# Side-chain swaps in a minibinder against an FAD-binding protein

A tyrosine on a target helix, with leucine, tryptophan and valine nearby and acidic residues around them, was the landmark of this site. The target was an FAD-binding domain-containing protein from Methanocorpusculaceae, and the binder was a helical minibinder of 94 residues. Nothing was tested at the bench, and all structures and binding effects came from a model.

Target sequence: MYDVIISGAGAAGCVAAKLLADAGYSVLVAEKMSLLREKSCNGILIRKSIAITEHVFGQIPQAVRCNPQINKGFTLLNEQRVKSTVEGHGMNVWRNLFNYWMAVETEDAGARVLEKTEVIDFRIEEDHVAVSLLGKKTRTEKGRVLLGCDGVTGAVRKTLRNRPGDSIATYQTFSPGSVDLDPDYFHAYLQPEYSGHAAWCCIKDEFVVITVSGRDPSMLPEYYQKFTEYLVKEFDAELGDVQWEEYGLLPDVAPTNPVDIGEGRIFFAGDAANFLTPVCEGISPAFMSAYAFAEAYKRICKPGEDPNPEKLRDEYERNLASSREHMYQQWKMLGYASPRFAYLTNV

Starting binder: MDDLRIFFKAFKAFSSNDSGSSEDFFKIYEEVQKDLNKMFTEVMKILFNTTNEEIKEEIIEFLKEIVEVMIEFNRVERKIKRRLKKRLKKRDED

A model of the two together, with the target as the first chain:
């Protein structure tokens, strides 16, 4: 029997697993995909994400980083064409390499990490969760708790809530070329012509990285075409053939889709908990929630002991409360800066 | 891949003996990292354009080996930095 079974080996899953494994807890991580897999993400680690990564995993390898090495912040052009600049200090990484590095460090810490193995179902028992895993064969593993870190459409949430989470679809491309935008900044655009949510542009090595998003995935090709034309016209973009493309889903942050940390012996972190900060920043909330969970677990019981699920949830909520409030304040500030998000000013 | 592993072994042995300057080690390390990142990017383009699932799996396993070499380089870099910090501290005490 494991202390914790974790669905998903992304940012949240690896942080929780690494922290618990380091402290001597028995951890199983099941990842549906290969541990080296695509993730639609700009790959910018903000200051808080860097700090948590270095604390949990140690020095970030130079090999996962790309140029420009330092991100100075982001720009935002709202639908009324008012530009805002937010200064910061970030690190530019290849997200798939960064994820694989974290998974390797997690396994080296003593967690059992299974790739190509999906959590497909579970049954809550009095003193454990019986978790159904689908790999080459179906198998059942027992854990004292199950932590869902499997994203917006993950099977854990779908099973527990009998519905998928609300989501925003994304489409991202990598094209060799140039654009007359400051490569040290991540550039966000809220014009409704270019997205149902937001559009983004940044530089990673020789690539111009272009992202569009919206609630209706069928609109993404039109958004992409219009946004690309805008970049050519307004910023003299010169784009070669698309070398690489990625699709993704983000939680749709709204009053009707609040942060969800689970129920009973089932817990959530990261995207699976509807925990997302503005401008497509999902890494730091994933880190913060997973950190909060792991510290809560360590506080209430020793390795091999049965945690009281209600005490664990209370402690997890206590550890997460300030980060959740900060997240909602960030969305509220975006609502003041952009009419498109004004519905979030009263969250 | 065999050539890359042979190079990594030589790099680890060179770094452990510390017969050259630390600046030379970090320059070589940076060059190797750039080559590995470039190779990773080129292989990812191949993976993206591949439709055969067996070939995709072989490419994914190759990419994992590249990343594992990158991880080992990071561990060696940490060892070198700790040795240099220790040597500077000893020099100051003298």
């Amino acid at each position: 029997m494991y202390d914790v079974i974790i669905s998903g080996a992304g940012a949240a899953g690896c942080v929780a697993a690494k922290l618990l494994a380091d402290a001597g807890y028995s951890v199983l991580v099941a990842e549906k995909m290969s541990l080296l897999r695509e993730k639609s993400c700009n790959g910018i680690l903000i200051r808080k994400s860097i700090a948590i990564t270095e604390h949990v995993f140690g020095q970030i390898p130079q090999a996962v980083r790309c140029n420009p090495q330092i991100n100075k912040g982001f720009t935002l052009l709202n639908e009324q064409r008012v530009k805002s600049t937010v200064e910061g200090h970030g690190m530019n990484v290849w997200r798939n390499l960064f994820n694989y590095w974290m998974a390797v460090e997690t396994e080296d810490a003593g967690a059992r990490v299974l790739e190509k193995t999906e959590v497909i179902d579970f049954r809550i028992e009095e003193d454990h969760v019986a978790v159904s895993l689908l790999g080459k064969k179906t198998r059942t593993e027992k854990g004292r708790v199950l932590l869902g870190c499997d994203g917006v459409t993950g099977a854990v949430r779908k099973t527990l809530r009998n519905r998928p989470g609300d989501s925003i679809a994304t489409y991202q491309t990598f094209s060799p070329g140039s654009v007359d935008l400051d490569p040290d900044y991540f550039h966000a655009y809220l014009q409704p012509e270019y997205s149902g949510h937001a559009a983004w542009c940044c530089i990673k090595d020789e690539f111009v990285v272009i992202t569009v998003s919206g609630r209706d995935p069928s609109m993404l090709p039109e958004y992409y075409q219009k946004f690309t034309e805008y970049l050519v016209k307004e910023f003299d973009a010169e784009l070669g053939d698309v070398q690489w493309e990625e699709y993704g889903l983000l939680p749709d942050v709204a009053p009707t889709n609040p942060v969800d940390i689970g129920e009973g012996r089932i817990f959530f972190a990261g995207d699976a908990a509807n925990f997302l900060t503005p401008v497509c920043e999902g890494i730091s909330p994933a880190f913060m929630s997973a950190y909060a969970f792991a510290e809560a677990y360590k506080r209430i019981c020793k390795p091999g002991e049965d945690p009281n699920p209600e005490k664990l949830r209370d402690e997890y909520e206590r550890n997460l409360a300030s980060s959740r409030e900060h997240m909602y304040q960030q969305w509220k500030m975006l609502g003041y800066a952009s009419p498109r998000f004004a519905y979030l000013t009263n969250v | 891949m065999d050539d890359l592993r042979i190079f990594f072994k030589a790099f680890k042995a060179f770094s452990s003996n510390d017969s050259g300057s630390s600046e030379d080690f970090f320059k070589i390390y940076e060059e190797v990292q750039k080559d590995l990142n470039k190779m990773f990017t080129e292989v990812m383009k191949i993976l993206f354009n591949t439709t055969n699932e067996e070939i995709k799996e072989e490419i994914i396993e190759f990419l994992k080996e590249i990343v594992e070499v990158m991880i080992e380089f990071n561990r060696v870099e940490r060892k070198i930095k700790r040795r240099l910090k220790k040597r500077l501290k000893k020099r100051d005490e003298d």

The binder faced the target with helices 2 and 3. Each design was made from, and compared with, the best one so far, called the working design.

## 1. K to Y at position 64

This variant was predicted to be a much weaker binder than the starting design. In helix 3, the lysine had lain against target L36 and Y100 and formed a salt bridge with target E115. Tyrosine was bulkier and lacked the charge, either of which might explain why no reliable pose emerged.

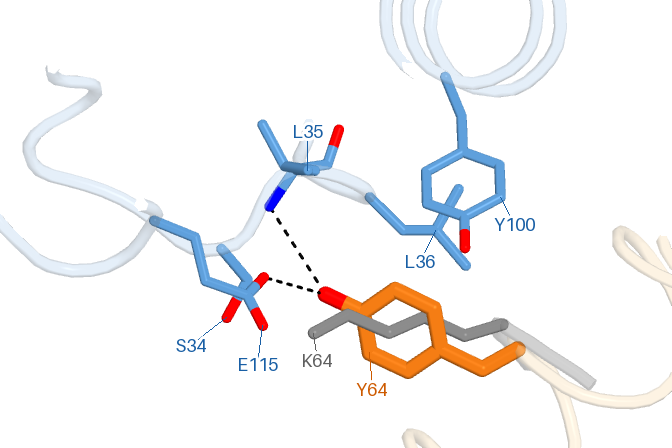
Binder K to Y at position 64 near target L36, Y100 and E115, with the old side chain gray, the new one orange and target residues blue. These views use one predicted model apiece and draw its polar contacts as dashes; some don't hold up in repeat predictions, and the text doesn't count them.

## 2. Swaps at positions 45, 57, 64 and 75

Carrying K to Q at position 45, E to F at 57, K to I at 64 and R to N at 75, the binder was severely impaired in predicted binding. K45, in helix 2, had touched target F207. The others, in helix 3, had formed salt bridges: E57 with target K116, K64 with target E115, and R75 with target E105 and D108. Removing these charges was a plausible cause, but no convincing complex formed and no swap could be singled out.

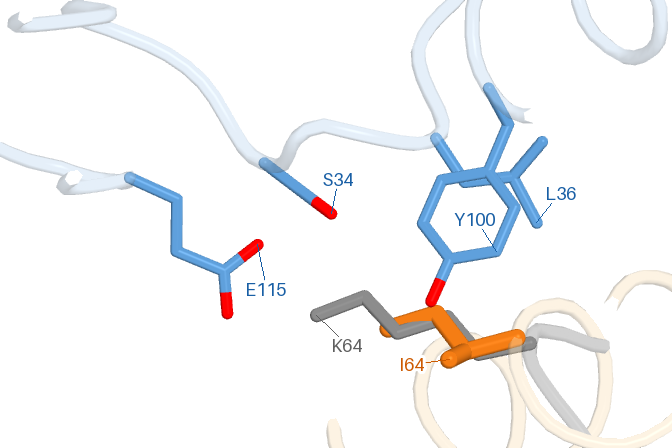
Binder K to I at position 64, laid onto the earlier pose, near target L36, Y100 and E115.

## 3. K to E at position 64

The binder with this swap underperformed the working design in the prediction. Glutamate could not replace lysine as the partner of target E115, itself an acid, and the binder's placement became uncertain.

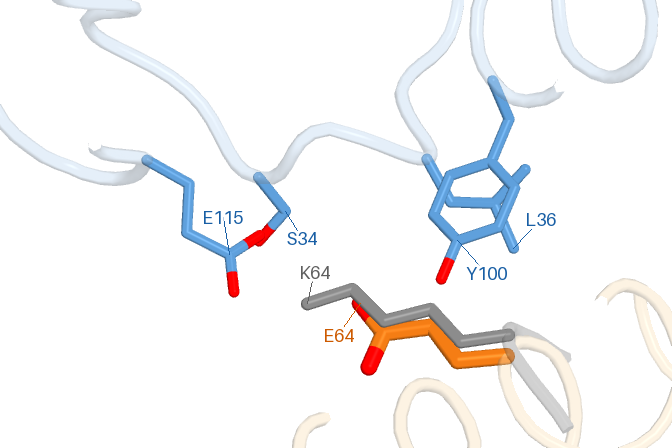
Binder K to E at position 64 near target S34, L36, Y100 and E115.

## 4. K to V at position 64

This swap seemed to hurt predicted binding. Valine was nonpolar, like the lysine stem that had touched target L36 and Y100, but was short and uncharged, and it gave no dependable pose. Every replacement so far had removed the positive charge beside target E115, suggesting a shared cause.

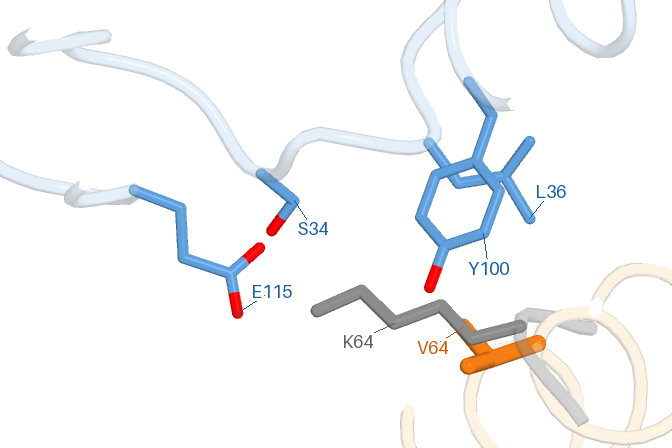
Binder K to V at position 64 near target S34, L36, Y100 and E115.

## 5. N to A at position 74

For this binder, modelled association was disfavored relative to the working design. The helix 3 asparagine had hydrogen-bonded to both backbone and side chain of Q59, in a target loop, and rested on target P61. Alanine's methyl group could make no such bonds, which probably explained why the model could not settle on a complex.

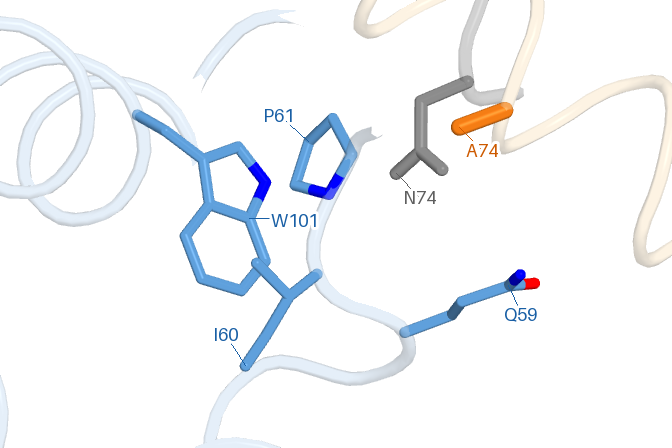
Binder N to A at position 74 near target Q59, I60, P61 and W101.

## 6. Y to E at position 29

This swap tended to leave predicted binding alone. Neither residue held a steady target contact from this spot in helix 2, consistent with the small effect, and the tyrosine was retained.

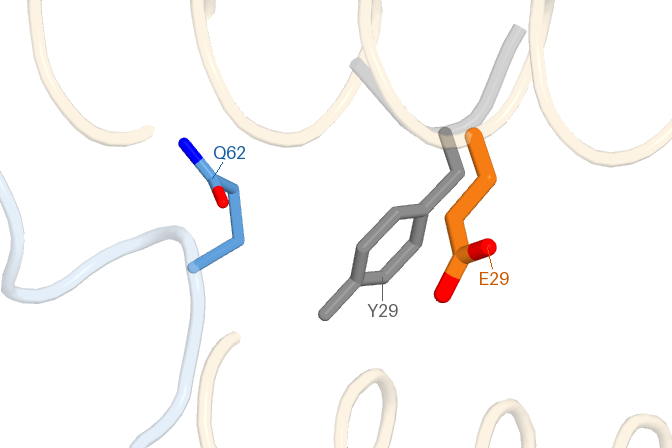
Binder Y to E at position 29 near target Q62.

## 7. M to I at position 70

This variant was computed to be the stronger binder and became the working design. From helix 3, methionine had touched only target A63, whereas isoleucine also reached target P61 and L97. Binder V67 gained contact with target L97 too. The branched, less flexible side chain apparently fitted this nonpolar patch more closely.

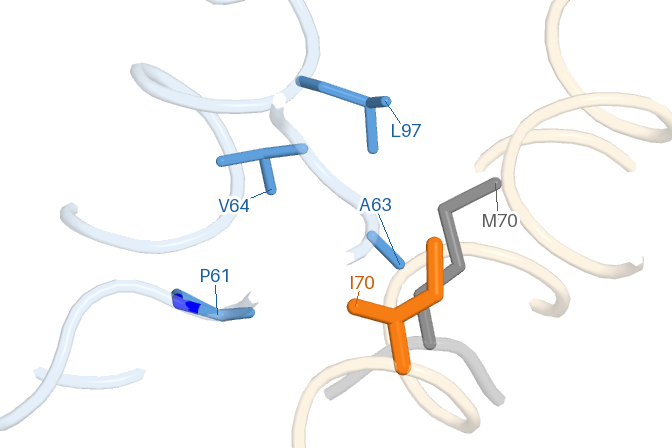
Binder M to I at position 70 near target P61, A63, V64 and L97.

## 8. Swaps at positions 48, 67, 70 and 75

With F to M at position 48, V to Q at 67, I to R at 70 and R to K at 75, the binder was greatly impaired in modelled binding. F48, in helix 2, had lain against target Q243 and W244, and R75 had paired with target E105 and D108. V67 and I70 had covered the patch around target L97, where polar replacements would probably be costly to bury. No trustworthy pose was found, and the swaps were not separated.

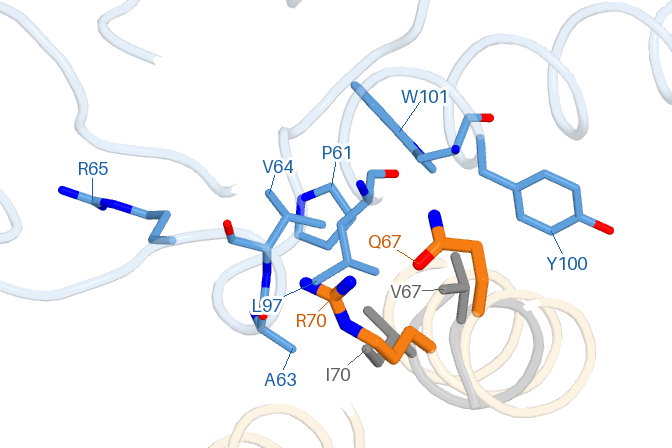
Binder I to R at position 70 and V to Q at 67, laid onto the earlier pose, near target P61, A63, L97 and Y100.

## 9. M to H at position 44

The binder with this swap was predicted to outbind the working design and replaced it. The helix 2 methionine had only grazed target N96. Histidine hydrogen-bonded to target E38 and rested against target W244, so its polar, aromatic ring seemed to suit both neighbors. Elsewhere, binder T41 gained contact with target F207, while binder N37 lost its hydrogen bond to the backbone of target R65.

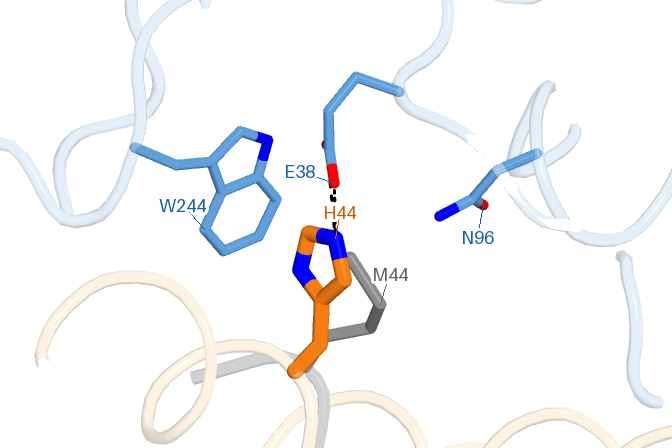
Binder M to H at position 44 near target E38, N96 and W244.

## 10. T to M at position 41

This swap seemed to help computed binding and was carried forward. In helix 2, threonine had touched target F207, while the longer methionine lay against target W94. Binder K45 also lost contact with target F207. A flexible nonpolar chain on the tryptophan ring may have outweighed those losses.

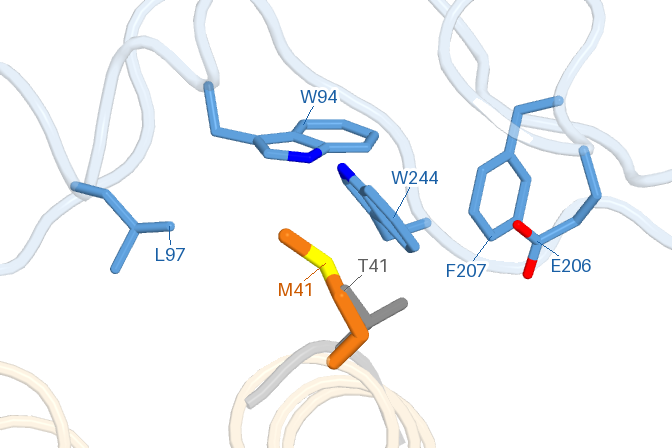
Binder T to M at position 41 near target W94, L97, F207 and W244.

## 11. Swaps at positions 30, 47, 48 and 74

For the binder carrying E to L at position 30, L to K at 47, F to H at 48 and N to H at 74, predicted association was favored, making it the new working design. In helix 2, L30 settled against target Q62, which glutamate had scarcely reached. K47 formed a salt bridge with target E38, where leucine had made no lasting contact. H48 kept phenylalanine's contact with target W244 but not with E38.

In helix 3, H74 lay against target Q59 and P61, keeping the hydrogen bond to the Q59 backbone but not to its side chain. Binder Y29 and Q33 gained hydrogen bonds to the backbone of target Q62, while binder I70 lost contact with target P61 and binder E77 lost its bond to target Q59. The gain could not be credited to any one swap.

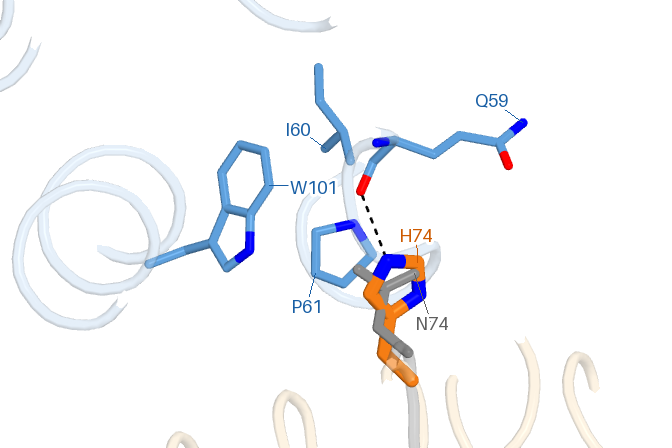
Binder N to H at position 74 near target Q59, I60, P61 and W101.

## 12. K to V at position 64

On the updated working design, this swap tended to worsen predicted binding sharply. Valine still touched target L36 but lost lysine's contact with target Y100 and its salt bridge to target E115. Farther away, binder Y29 left target Q62, and binder E42 came close to the like-charged target E206. The gains made elsewhere had apparently not made the lysine dispensable.

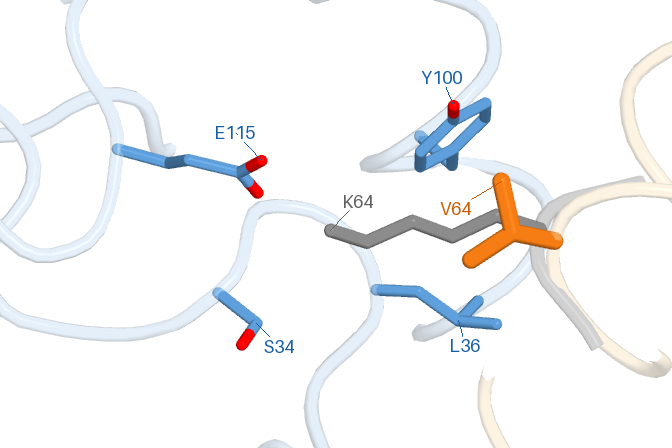
Binder K to V at position 64 beside target S34, L36, Y100 and E115.

## 13. V to A at position 43

This variant was modelled as by far the weaker binder. Neither side chain made steady target contact from helix 2. Binder K45 regained target F207 and binder R78 lost contact with target Q59, but these shifts did not explain so large a drop. Valine may have supported the binder's own fold.

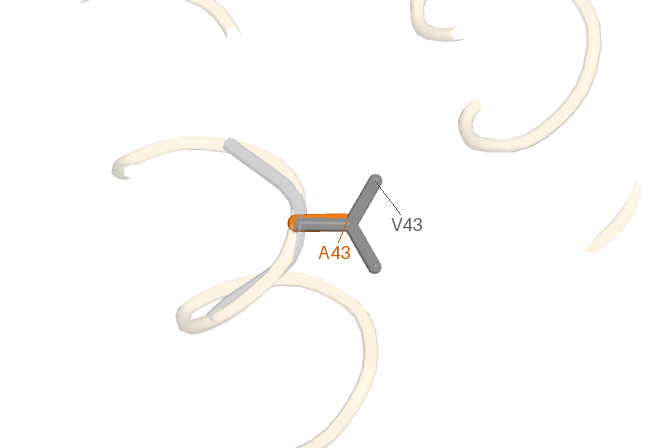
Binder V to A at position 43, with no target residue close enough to be drawn.

## 14. E to D at position 68

Carrying this swap, the binder was essentially unchanged in predicted binding, and it was not adopted. The shorter acid in helix 3 kept the hydrogen bond to target Y100, probably the feature that mattered. Added packing of binder D68 and I71 against that tyrosine brought no clear benefit.

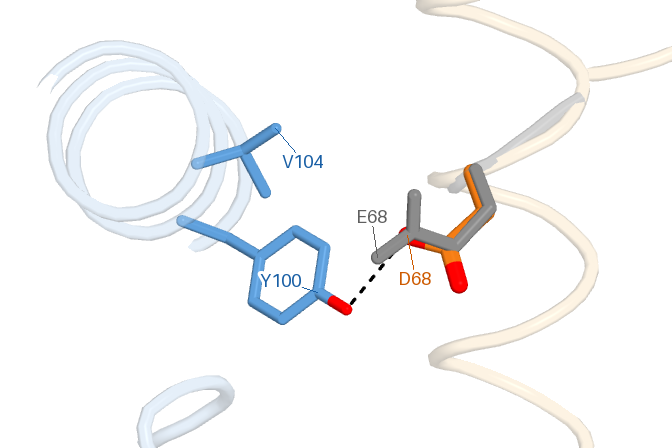
Binder E to D at position 68 near target Y100 and V104.

## 15. F to V at position 73

The binder with this swap roughly matched the working design in the prediction, so phenylalanine stayed. Neither residue consistently touched the target from helix 3. Elsewhere, binder F40 and K45 picked up target N96 and F207, respectively, and binder R78 lost contact with target Q59, with little net effect.

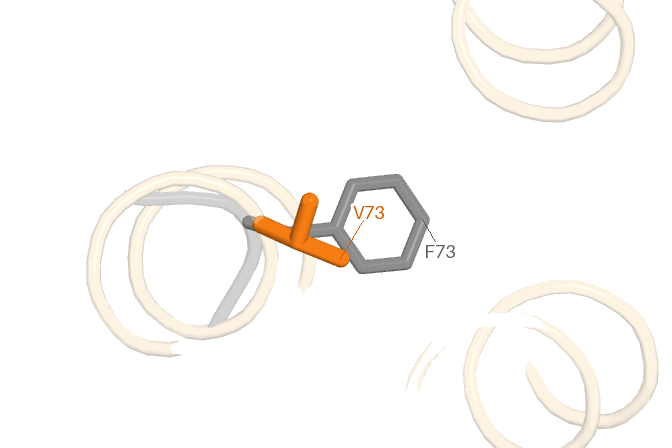
Binder F to V at position 73, with no target residue near enough to be drawn.

## The final design and what the predictions favored

Design 11 was the best overall, combining its own swaps with those of designs 7, 9 and 10. It was predicted to bind far better than the start, through a confidently modelled interface.

Final binder: MDDLRIFFKAFKAFSSNDSGSSEDFFKIYLEVQKDLNKMFMEVHKIKHNTTNEEIKEEIIEFLKEIVEVIIEFHRVERKIKRRLKKRLKKRDED

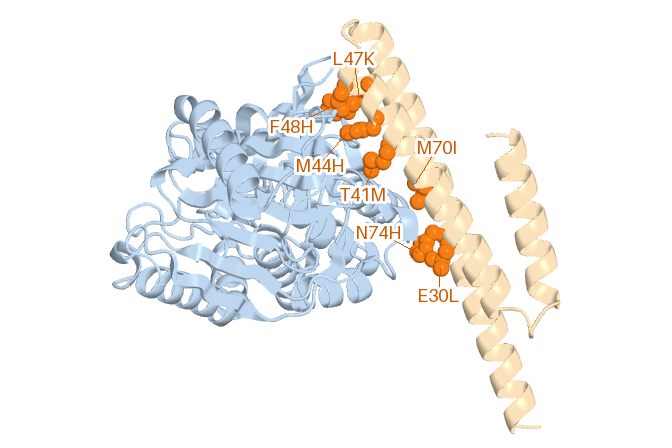
The final complex, with the target pale blue, the binder pale orange and side chains that differ from the start as orange spheres.

The predictions favored lysine at binder position 64, lying along target L36 and Y100 and pairing with target E115. They also favored isoleucine at 70 near target A63, methionine at 41 on target W94, and histidine at 44 between target E38 and W244. Position 74 appeared to need a hydrogen-bonding side chain, asparagine or histidine, for the backbone of target Q59, while either acid served at 68 beside target Y100.

Leucine at binder position 30, lysine at 47 and histidine at 48 were supported only as a group with H74. The salt bridges of binder E57 and R75 and the nonpolar contacts of binder V67 seemed worth keeping, although none was tested alone. The predictions argued against replacing binder K64, against combining polar swaps at 67 and 70, and against alanine at 74 or at 43, even though the latter made no steady contact with the target.